# Side-chain swaps in a minibinder against a KaiC-like protein

The starting design is a helical minibinder of 78 residues, modelled with two helices and a loop laid across its target, a KaiC-like domain-containing protein from Archaeoglobales. All structures and binding effects here are computed, not measured.

Target: MSMNSLLLISEDGLDSSSILVDISSSVSDMVIWVASEPPDVISKVIDAYDLKGRIHVLSLIQSRKYKSVNVNNLSEIGILLSKISEGMEDFVVLMTAIPELLLIHGLERTYVFLMNVIGKTTNQGRKFIGGITKDAQNKRDEIMISRLFSIVLRYRKWLEGEKWVRNLIIETPIGDLDKDVVELYLRENRIVIPKNVKDAIVHELMD

Starting binder: GERERHARRLREIRRAYREGASDTFIFRHLAHLFRKLGLDAVLDRRGLAFMKSSSSDEAVDAFLEALFAEAERRLGVS

Structure prediction before any mutation:
């Protein structure tokens, strides 16, 4: 359906947020982050990637740090995205709240909402990046949500002995990549995506 | 030629499915192939029906097998 969109499927919330913020900030100067993560996690990721002043947060969790948005009100989310983006020359939308939308509204309403907001964003020449931070949704919902995005990635992390292994799985064909699985590294509070892989993902997002 | 290349790709996707690749991986690779085969309308119609169907594992498998069958029919393979 929409070019210029990416979904990350992950079971690890903090690593997922780091990967998504890295990709988002590589695509645009400004990130509008519709976030379900705890405020402290949001702050930690922003600090780790040195992105203060480059991220506008709409948080599902009420806090003094970030403007909150009501997950029960899809229209409010859409209106606030339009309002915040109105004055921006360059931005990407990052939506990590999708699992919460699925839980509250079900598949059909969430699908229609995402189709509309992704379409509006990408028709303006902007990028849309989504995250599913829990792999607890049923397989049908995951498949159907994935259909709305042009690039789909999966993140997995597991322990081998005393070492964490972190893999990014390419779930859609990406032009120049000849592998479906890429190892990621934790370095200095960041999840490092190998440069050739990140460049290919960013290039595919840019069309 | 091009038909043979697509048939080979379809076989590779079926092999990945048998070997345990995620259902999302299989769906997305089939969707990519459907676009190359001019089957976007078929994919859209089946996707809409799937969204309204049961979320059971059996329904997911049936959906993916139906997509395989559509591609196999288009390519003249079985």
């Amino acid at each position: 359906m929409s070019m210029n969109s990416l979904l990350l499927i992950s079971e690890d919330g903090l690593d997922s947020s780091s990967i998504l913020v890295d990709i988002s900030s590589s695509v645009s100067d400004m990130v509008i982050w519709v976030a379900s993560e705890p405020p402290d996690v949001i702050s930690k990721v922003i600090d780790a990637y040195d992105l203060k002043g480059r991220i506008h947060v709409l948080s599902l969790i009420q806090s003094r740090k970030y403007k909150s948005v009501n997950v029960n009100n899809l229209s409010e989310i859409g209106i606030l995205l339009s309002k915040i983006s109105e004055g921006m020359e360059d931005f990407v939308v990052l939506m990590t709240a999708i699992p919460e939308l699925l839980l509250i509204h079900g598949l059909e309403r969430t699908y229609v909402f995402l189709m509309n907001v992704i379409g509006k964003t990408t028709n303006q020449g902007r990028k849309f990046i989504g995250g599913i931070t829990k792999d607890a949704q049923n397989k049908r919902d995951e498949i159907m949500i994935s259909r709305l995005f042009s690039i789909v990635l999966r993140y997995r992390k597991w322990l081998e002995g005393e070492k964490w292994v972190r893999n990014l799985i390419i779930e859609t064909p990406i032009g120049d990549l000849d592998k479906d699985v890429v190892e990621l590294y934790l370095r200095e509070n960041r999840i490092v995506i190998p440069k050739n892989v990140k460049d290919a993902i960013v290039h595919e997002l840019m069309d | 030629g091009e038909r043979e290349r697509h048939a080979r790709r379809l076989r590779e996707i079926r092999r990945a499915y048998r070997e345990g690749a995620s259902d999302t991986f299989i769906f997305r690779h089939l969707a990519h192939l459907f676009r190359k085969l001019g089957l976007d309308a078929v994919l859209d119609r089946r996707g809409l029906a799937f969204m309204k169907s049961s979320s059971s594992d059996e329904a997911v498998d049936a959906f993916l097998e139906a997509l395989f069958a559509e591609a196999e029919r288009r390519l003249g393979v079985s």

The binder's helix 2 runs from the target's Ile9 and Glu171 toward its Pro173, while helix 3 covers the target's Arg140, Ile143 and Met144. Salt bridges reach the target's Glu108, Lys139 and Arg147. Each design below makes one swap in the incumbent, the best design so far. Residues are the binder's unless assigned to the target.

## Valine in place of Phe25

The predicted call on this swap is reduced binding. The ring on helix 2 spans the target's Glu171 and Asp180, whereas valine reaches only Glu171. Nearby, Ser22 loses its hydrogen bond and Asp23 its salt bridge, suggesting that the larger side chain helps seat this end of the helix.

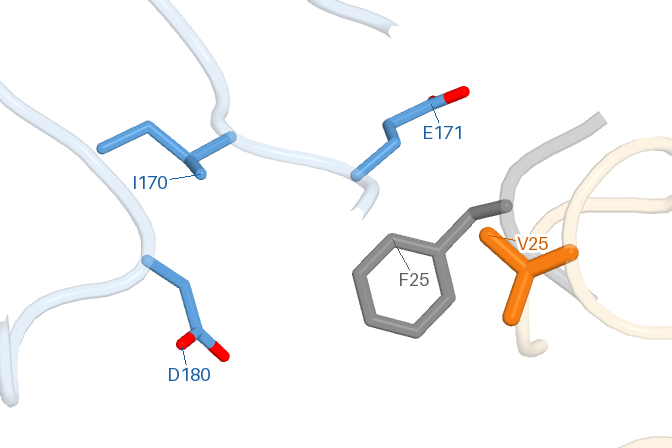
Valine in place of Phe25 near the target's Glu171 and Asp180, with the old side chain gray, the new one orange and target residues blue. Each close-up shows one of several predicted models, with close polar atoms joined by dashes; some don't hold up in repeat predictions, and the text doesn't count them.

## Valine in place of Phe63

With valine here, the binder is predicted to fall far below the incumbent. Phe63, on helix 4, only grazes the target's Ile143, yet the variant cannot be placed reliably on the target. The ring may support the binder's own core.

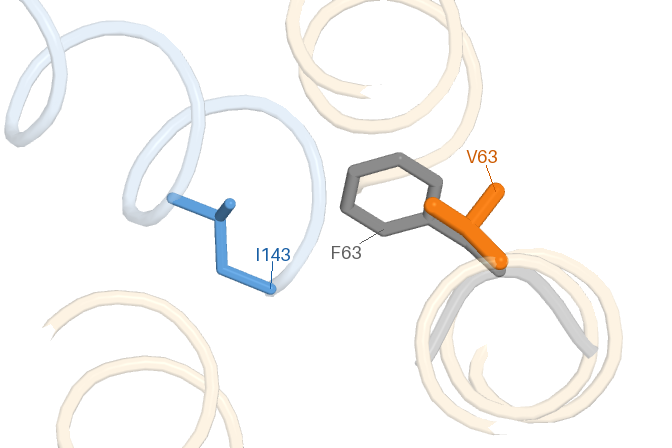
Valine in place of Phe63, overlaid on the earlier pose, with the target's Ile143.

## Tryptophan in place of Ser54

The model estimates that this swap greatly diminishes binding. The loop serine brushes the target's Arg140, while tryptophan finds no lasting partner. Ser55 gains a hydrogen bond, but Val60 leaves the target's Lys139 and Arg140, and Arg28 leaves its Thr172. Perhaps the bulky indole distorts the loop.

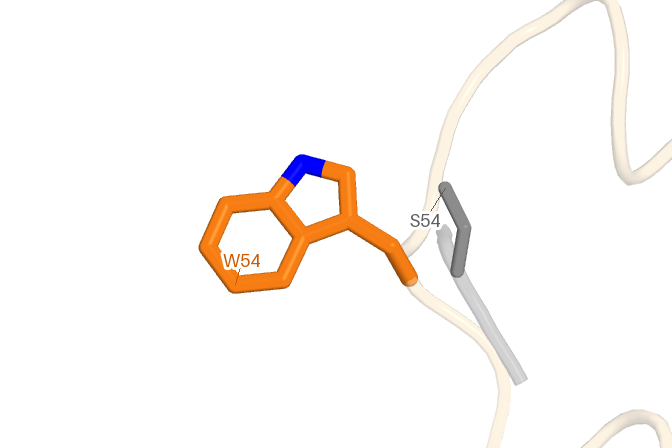
Tryptophan in place of Ser54, with no target residue near enough to draw.

## Tyrosine in place of Phe50

Per the model, tyrosine probably impairs recognition severely. Both rings lie against the target's Arg140, Ile143 and Met144 from helix 3, and small losses at Arg28 and Val60 hardly explain the drop. The added hydroxyl may be costly to bury in this largely nonpolar patch.

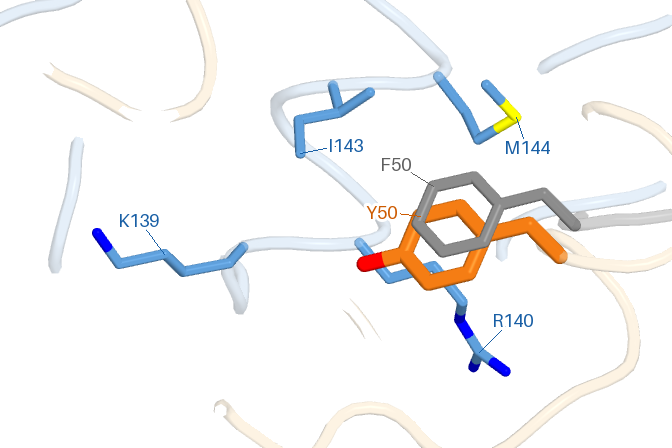
Tyrosine in place of Phe50 among the target's Arg140, Ile143 and Met144.

## Tryptophan in place of Leu43

The prediction for this design is weaker binding. Leu43, on helix 3, has no consistent target contact, and tryptophan merely skims the target's Arg147. The contacts do not explain the loss; leucine may simply fit the binder's fold better.

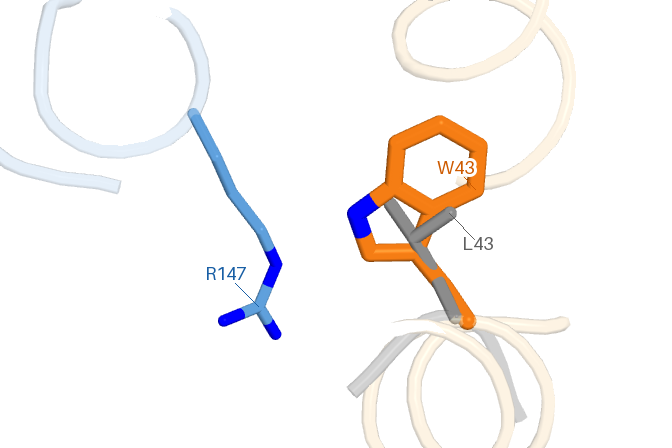
Tryptophan in place of Leu43 beside the target's Arg147.

## Glycine in place of Asp23

With glycine at this spot in helix 2, the modelled binder appears to match the incumbent, which stays. The salt bridge to the target's Lys139 gives way to a faint touch on its Ile143. Asp57 keeps its own bridge and now also rests against that lysine, which may compensate.

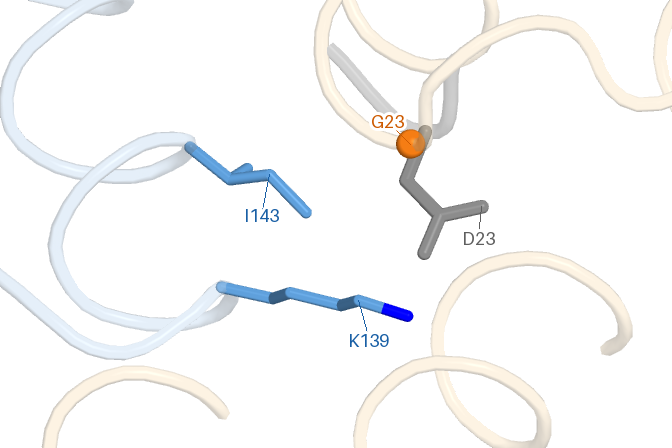
Glycine in place of Asp23, with the target's Lys139 and Ile143.

## Phenylalanine in place of Met51

The model estimates little change in binding, so methionine stays. From helix 3, it touches the target's Leu107, Glu108, Tyr111 and Met144, and its backbone hydrogen-bonds to the target's Arg140. Phenylalanine keeps all but the Tyr111 contact. New contacts from Phe25 and His29 may offset the loss of Asp44's salt bridge and Ser55's touch on the target's Asn138.

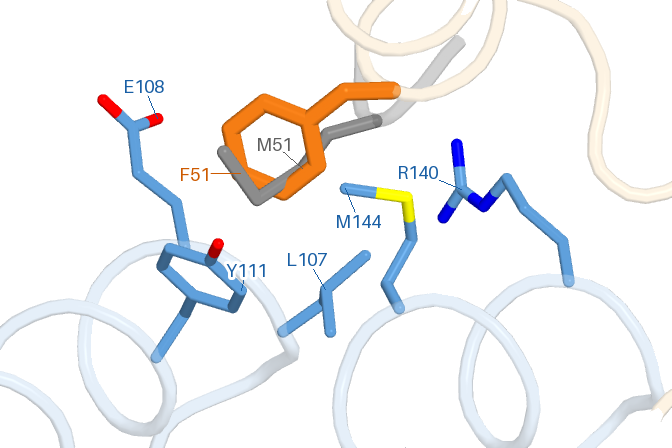
Phenylalanine in place of Met51 among the target's Leu107, Glu108, Tyr111 and Met144.

## Tyrosine in place of Thr24

By the model's account, this swap probably impairs recognition. Threonine, on helix 2, nestles against the target's Ile9 and hydrogen-bonds to its Glu142. Tyrosine trades both for the target's Ile143, while Ser22 and Phe25 lose their hold on its Glu171. The ring looks too large for the site.

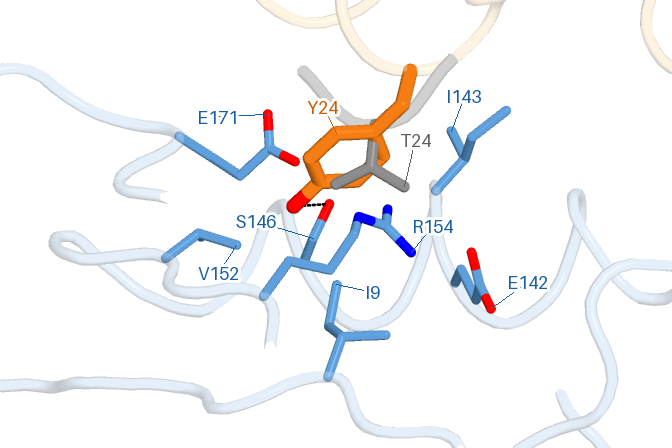
Tyrosine in place of Thr24 near the target's Ile9, Glu142, Ile143 and Glu171.

## Aspartate in place of Arg28

The predicted call here is sharply reduced binding. Arginine extends from helix 2 to hydrogen-bond with the backbone of the target's Ser146 and Phe149. Aspartate cannot donate those bonds, keeps only the contact with the target's Val152, and puts negative charge near its Glu171. The site apparently wants a long, positive donor.

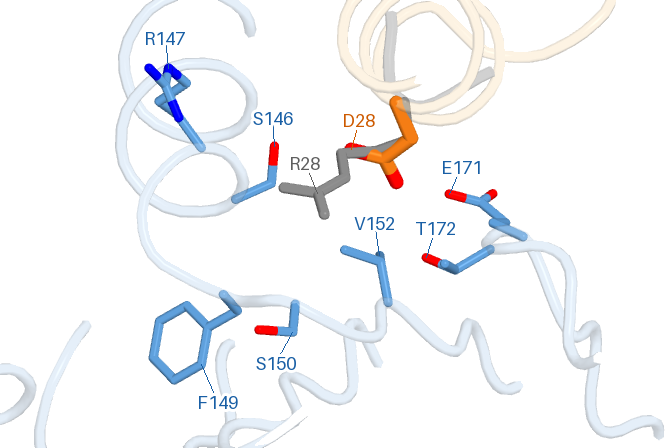
Aspartate in place of Arg28, with the target's Ser146, Phe149, Val152 and Glu171.

## Glutamate in place of Leu43

With glutamate installed, the binder is expected to trail the incumbent badly. No dependable pose emerges, although leucine has no regular target contact to lose. Taken with tryptophan, this hints that the position needs a moderately sized hydrophobic residue for the binder's own structure.

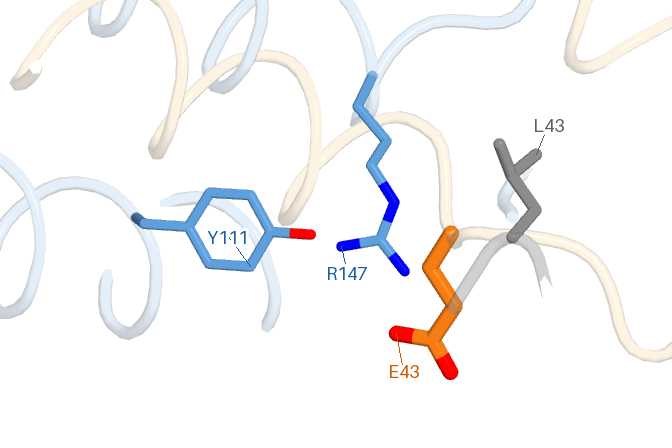
Glutamate in place of Leu43, overlaid on the earlier pose, with the target's Tyr111 and Arg147.

## Valine in place of Thr24

The model estimates that valine boosts binding, and this design becomes the incumbent. Exchanging hydroxyl for methyl sacrifices the hydrogen bond to the target's Glu142, but the side chain now fits against its Ile9, Glu142, Ile143 and Glu171. Given the tyrosine result, I infer a small pocket where snug nonpolar packing is worth more than that bond.

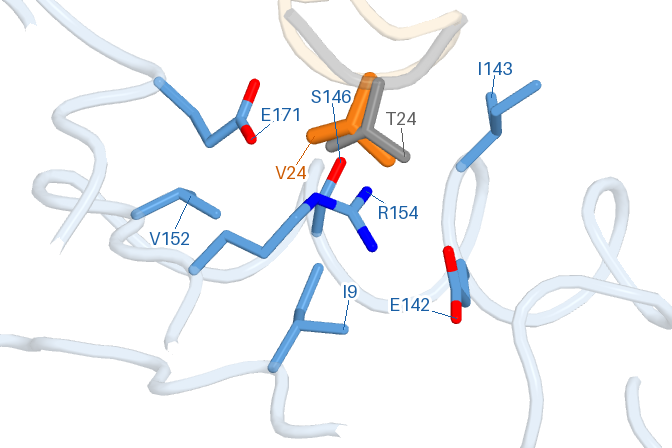
Valine in place of Thr24 among the target's Ile9, Glu142, Ile143 and Glu171.

## Leucine in place of Phe50

Per the model, leucine probably weakens recognition relative to the Val24 incumbent. It still meets the target's Arg140, Ile143 and Met144, but helix 2 sheds contacts at Asp23, Val24 and Arg28 while helix 4 gains some. With tyrosine also unfavorable, the patch seems to prefer a full, wholly nonpolar ring.

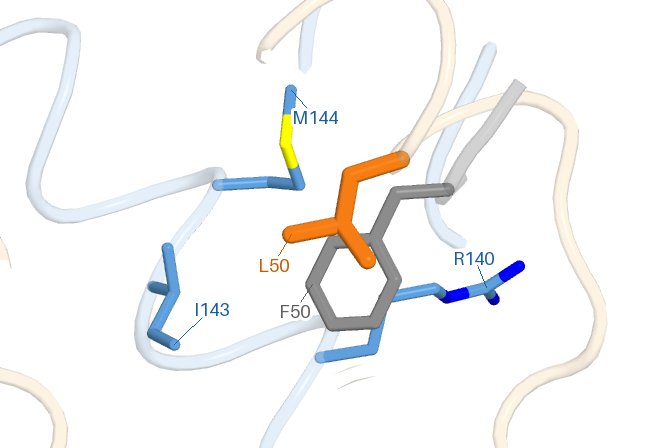
Leucine in place of Phe50 against the target's Arg140, Ile143 and Met144.

## Glutamine in place of Asp57

The prediction is essentially unchanged binding, and the incumbent stands. On helix 4, the salt bridge to the target's Lys139 dwindles to a glancing contact, and Asp23's bridge goes too. Charge pairing there seems to add little, perhaps because water competes for it.

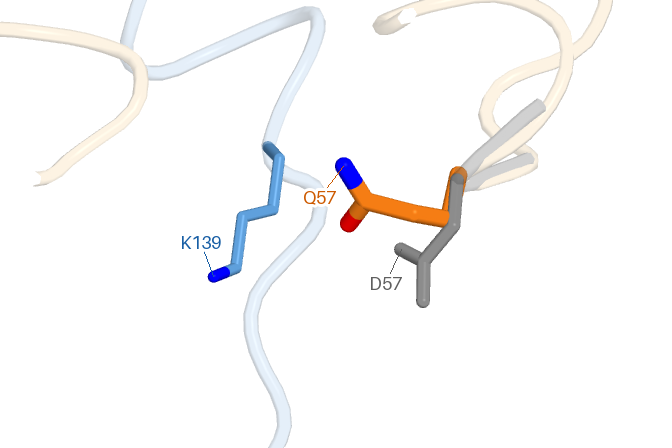
Glutamine in place of Asp57 beside the target's Lys139.

## Lysine in place of Arg28

With lysine here, the modelled binder appears to outbind the incumbent and replaces it, carrying Val24 along. Lysine preserves the hydrogen bonds to the backbone of the target's Ser146 and Phe149 and recovers a contact with its Val152, though Phe25 and His29 lose hydrogen bonds to its Glu171. Unlike aspartate, it remains a long, positive donor, and its slimmer tip may fit better than arginine's.

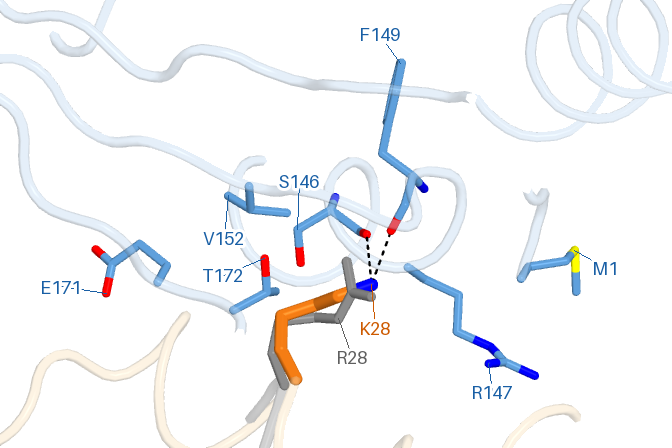
Lysine in place of Arg28, with the target's Ser146, Phe149, Val152 and Thr172.

## Isoleucine in place of Met51

The model estimates that isoleucine diminishes binding, so it is dropped. It keeps all of methionine's partners, including the backbone bond to the target's Arg140, leaving the loss unexplained by contacts. Since phenylalanine is tolerated, shorter reach or branching near the backbone may be responsible.

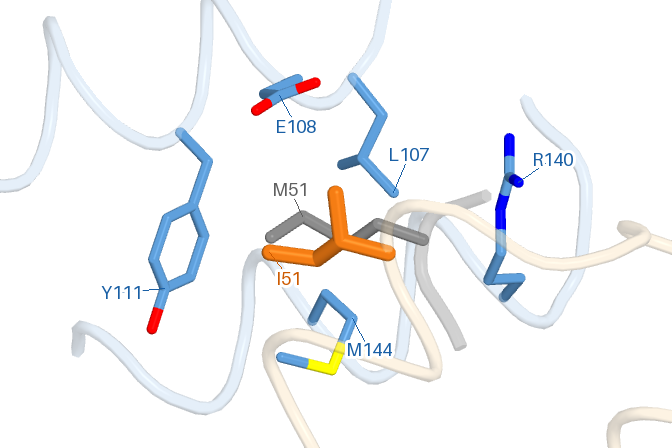
Isoleucine in place of Met51 among the target's Leu107, Glu108, Tyr111 and Met144.

## The final design

The best design carries valine in place of Thr24 and lysine in place of Arg28. It is predicted to bind far better than the start, with a confidently modelled interface.

Final binder: GERERHARRLREIRRAYREGASDVFIFKHLAHLFRKLGLDAVLDRRGLAFMKSSSSDEAVDAFLEALFAEAERRLGVS

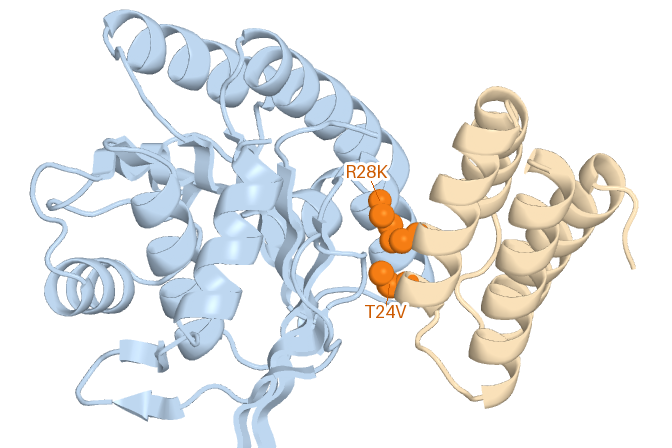
The final complex, with the target pale blue, the binder pale orange and the changed side chains as orange spheres.

## What this target wants

On helix 2, the predictions favor a small nonpolar residue at 24, between the target's Ile9 and Ile143, and phenylalanine at 25, over its Glu171. At 28 they favor a long, positive donor, lysine above arginine, for the backbone of the target's Ser146 and Phe149. On helix 3 they favor phenylalanine at 50, against the target's Ile143 and Met144, and methionine or phenylalanine at 51. The acids at 23 and 57, facing the target's Lys139, each look replaceable.

The predictions argue against tyrosine at 24 or 50, aspartate at 28, and shorter aliphatic replacements at 25, 50 and 51. They also favor retaining Leu43, Ser54 and Phe63, where the swaps tried are costly even though these residues have little contact with the target.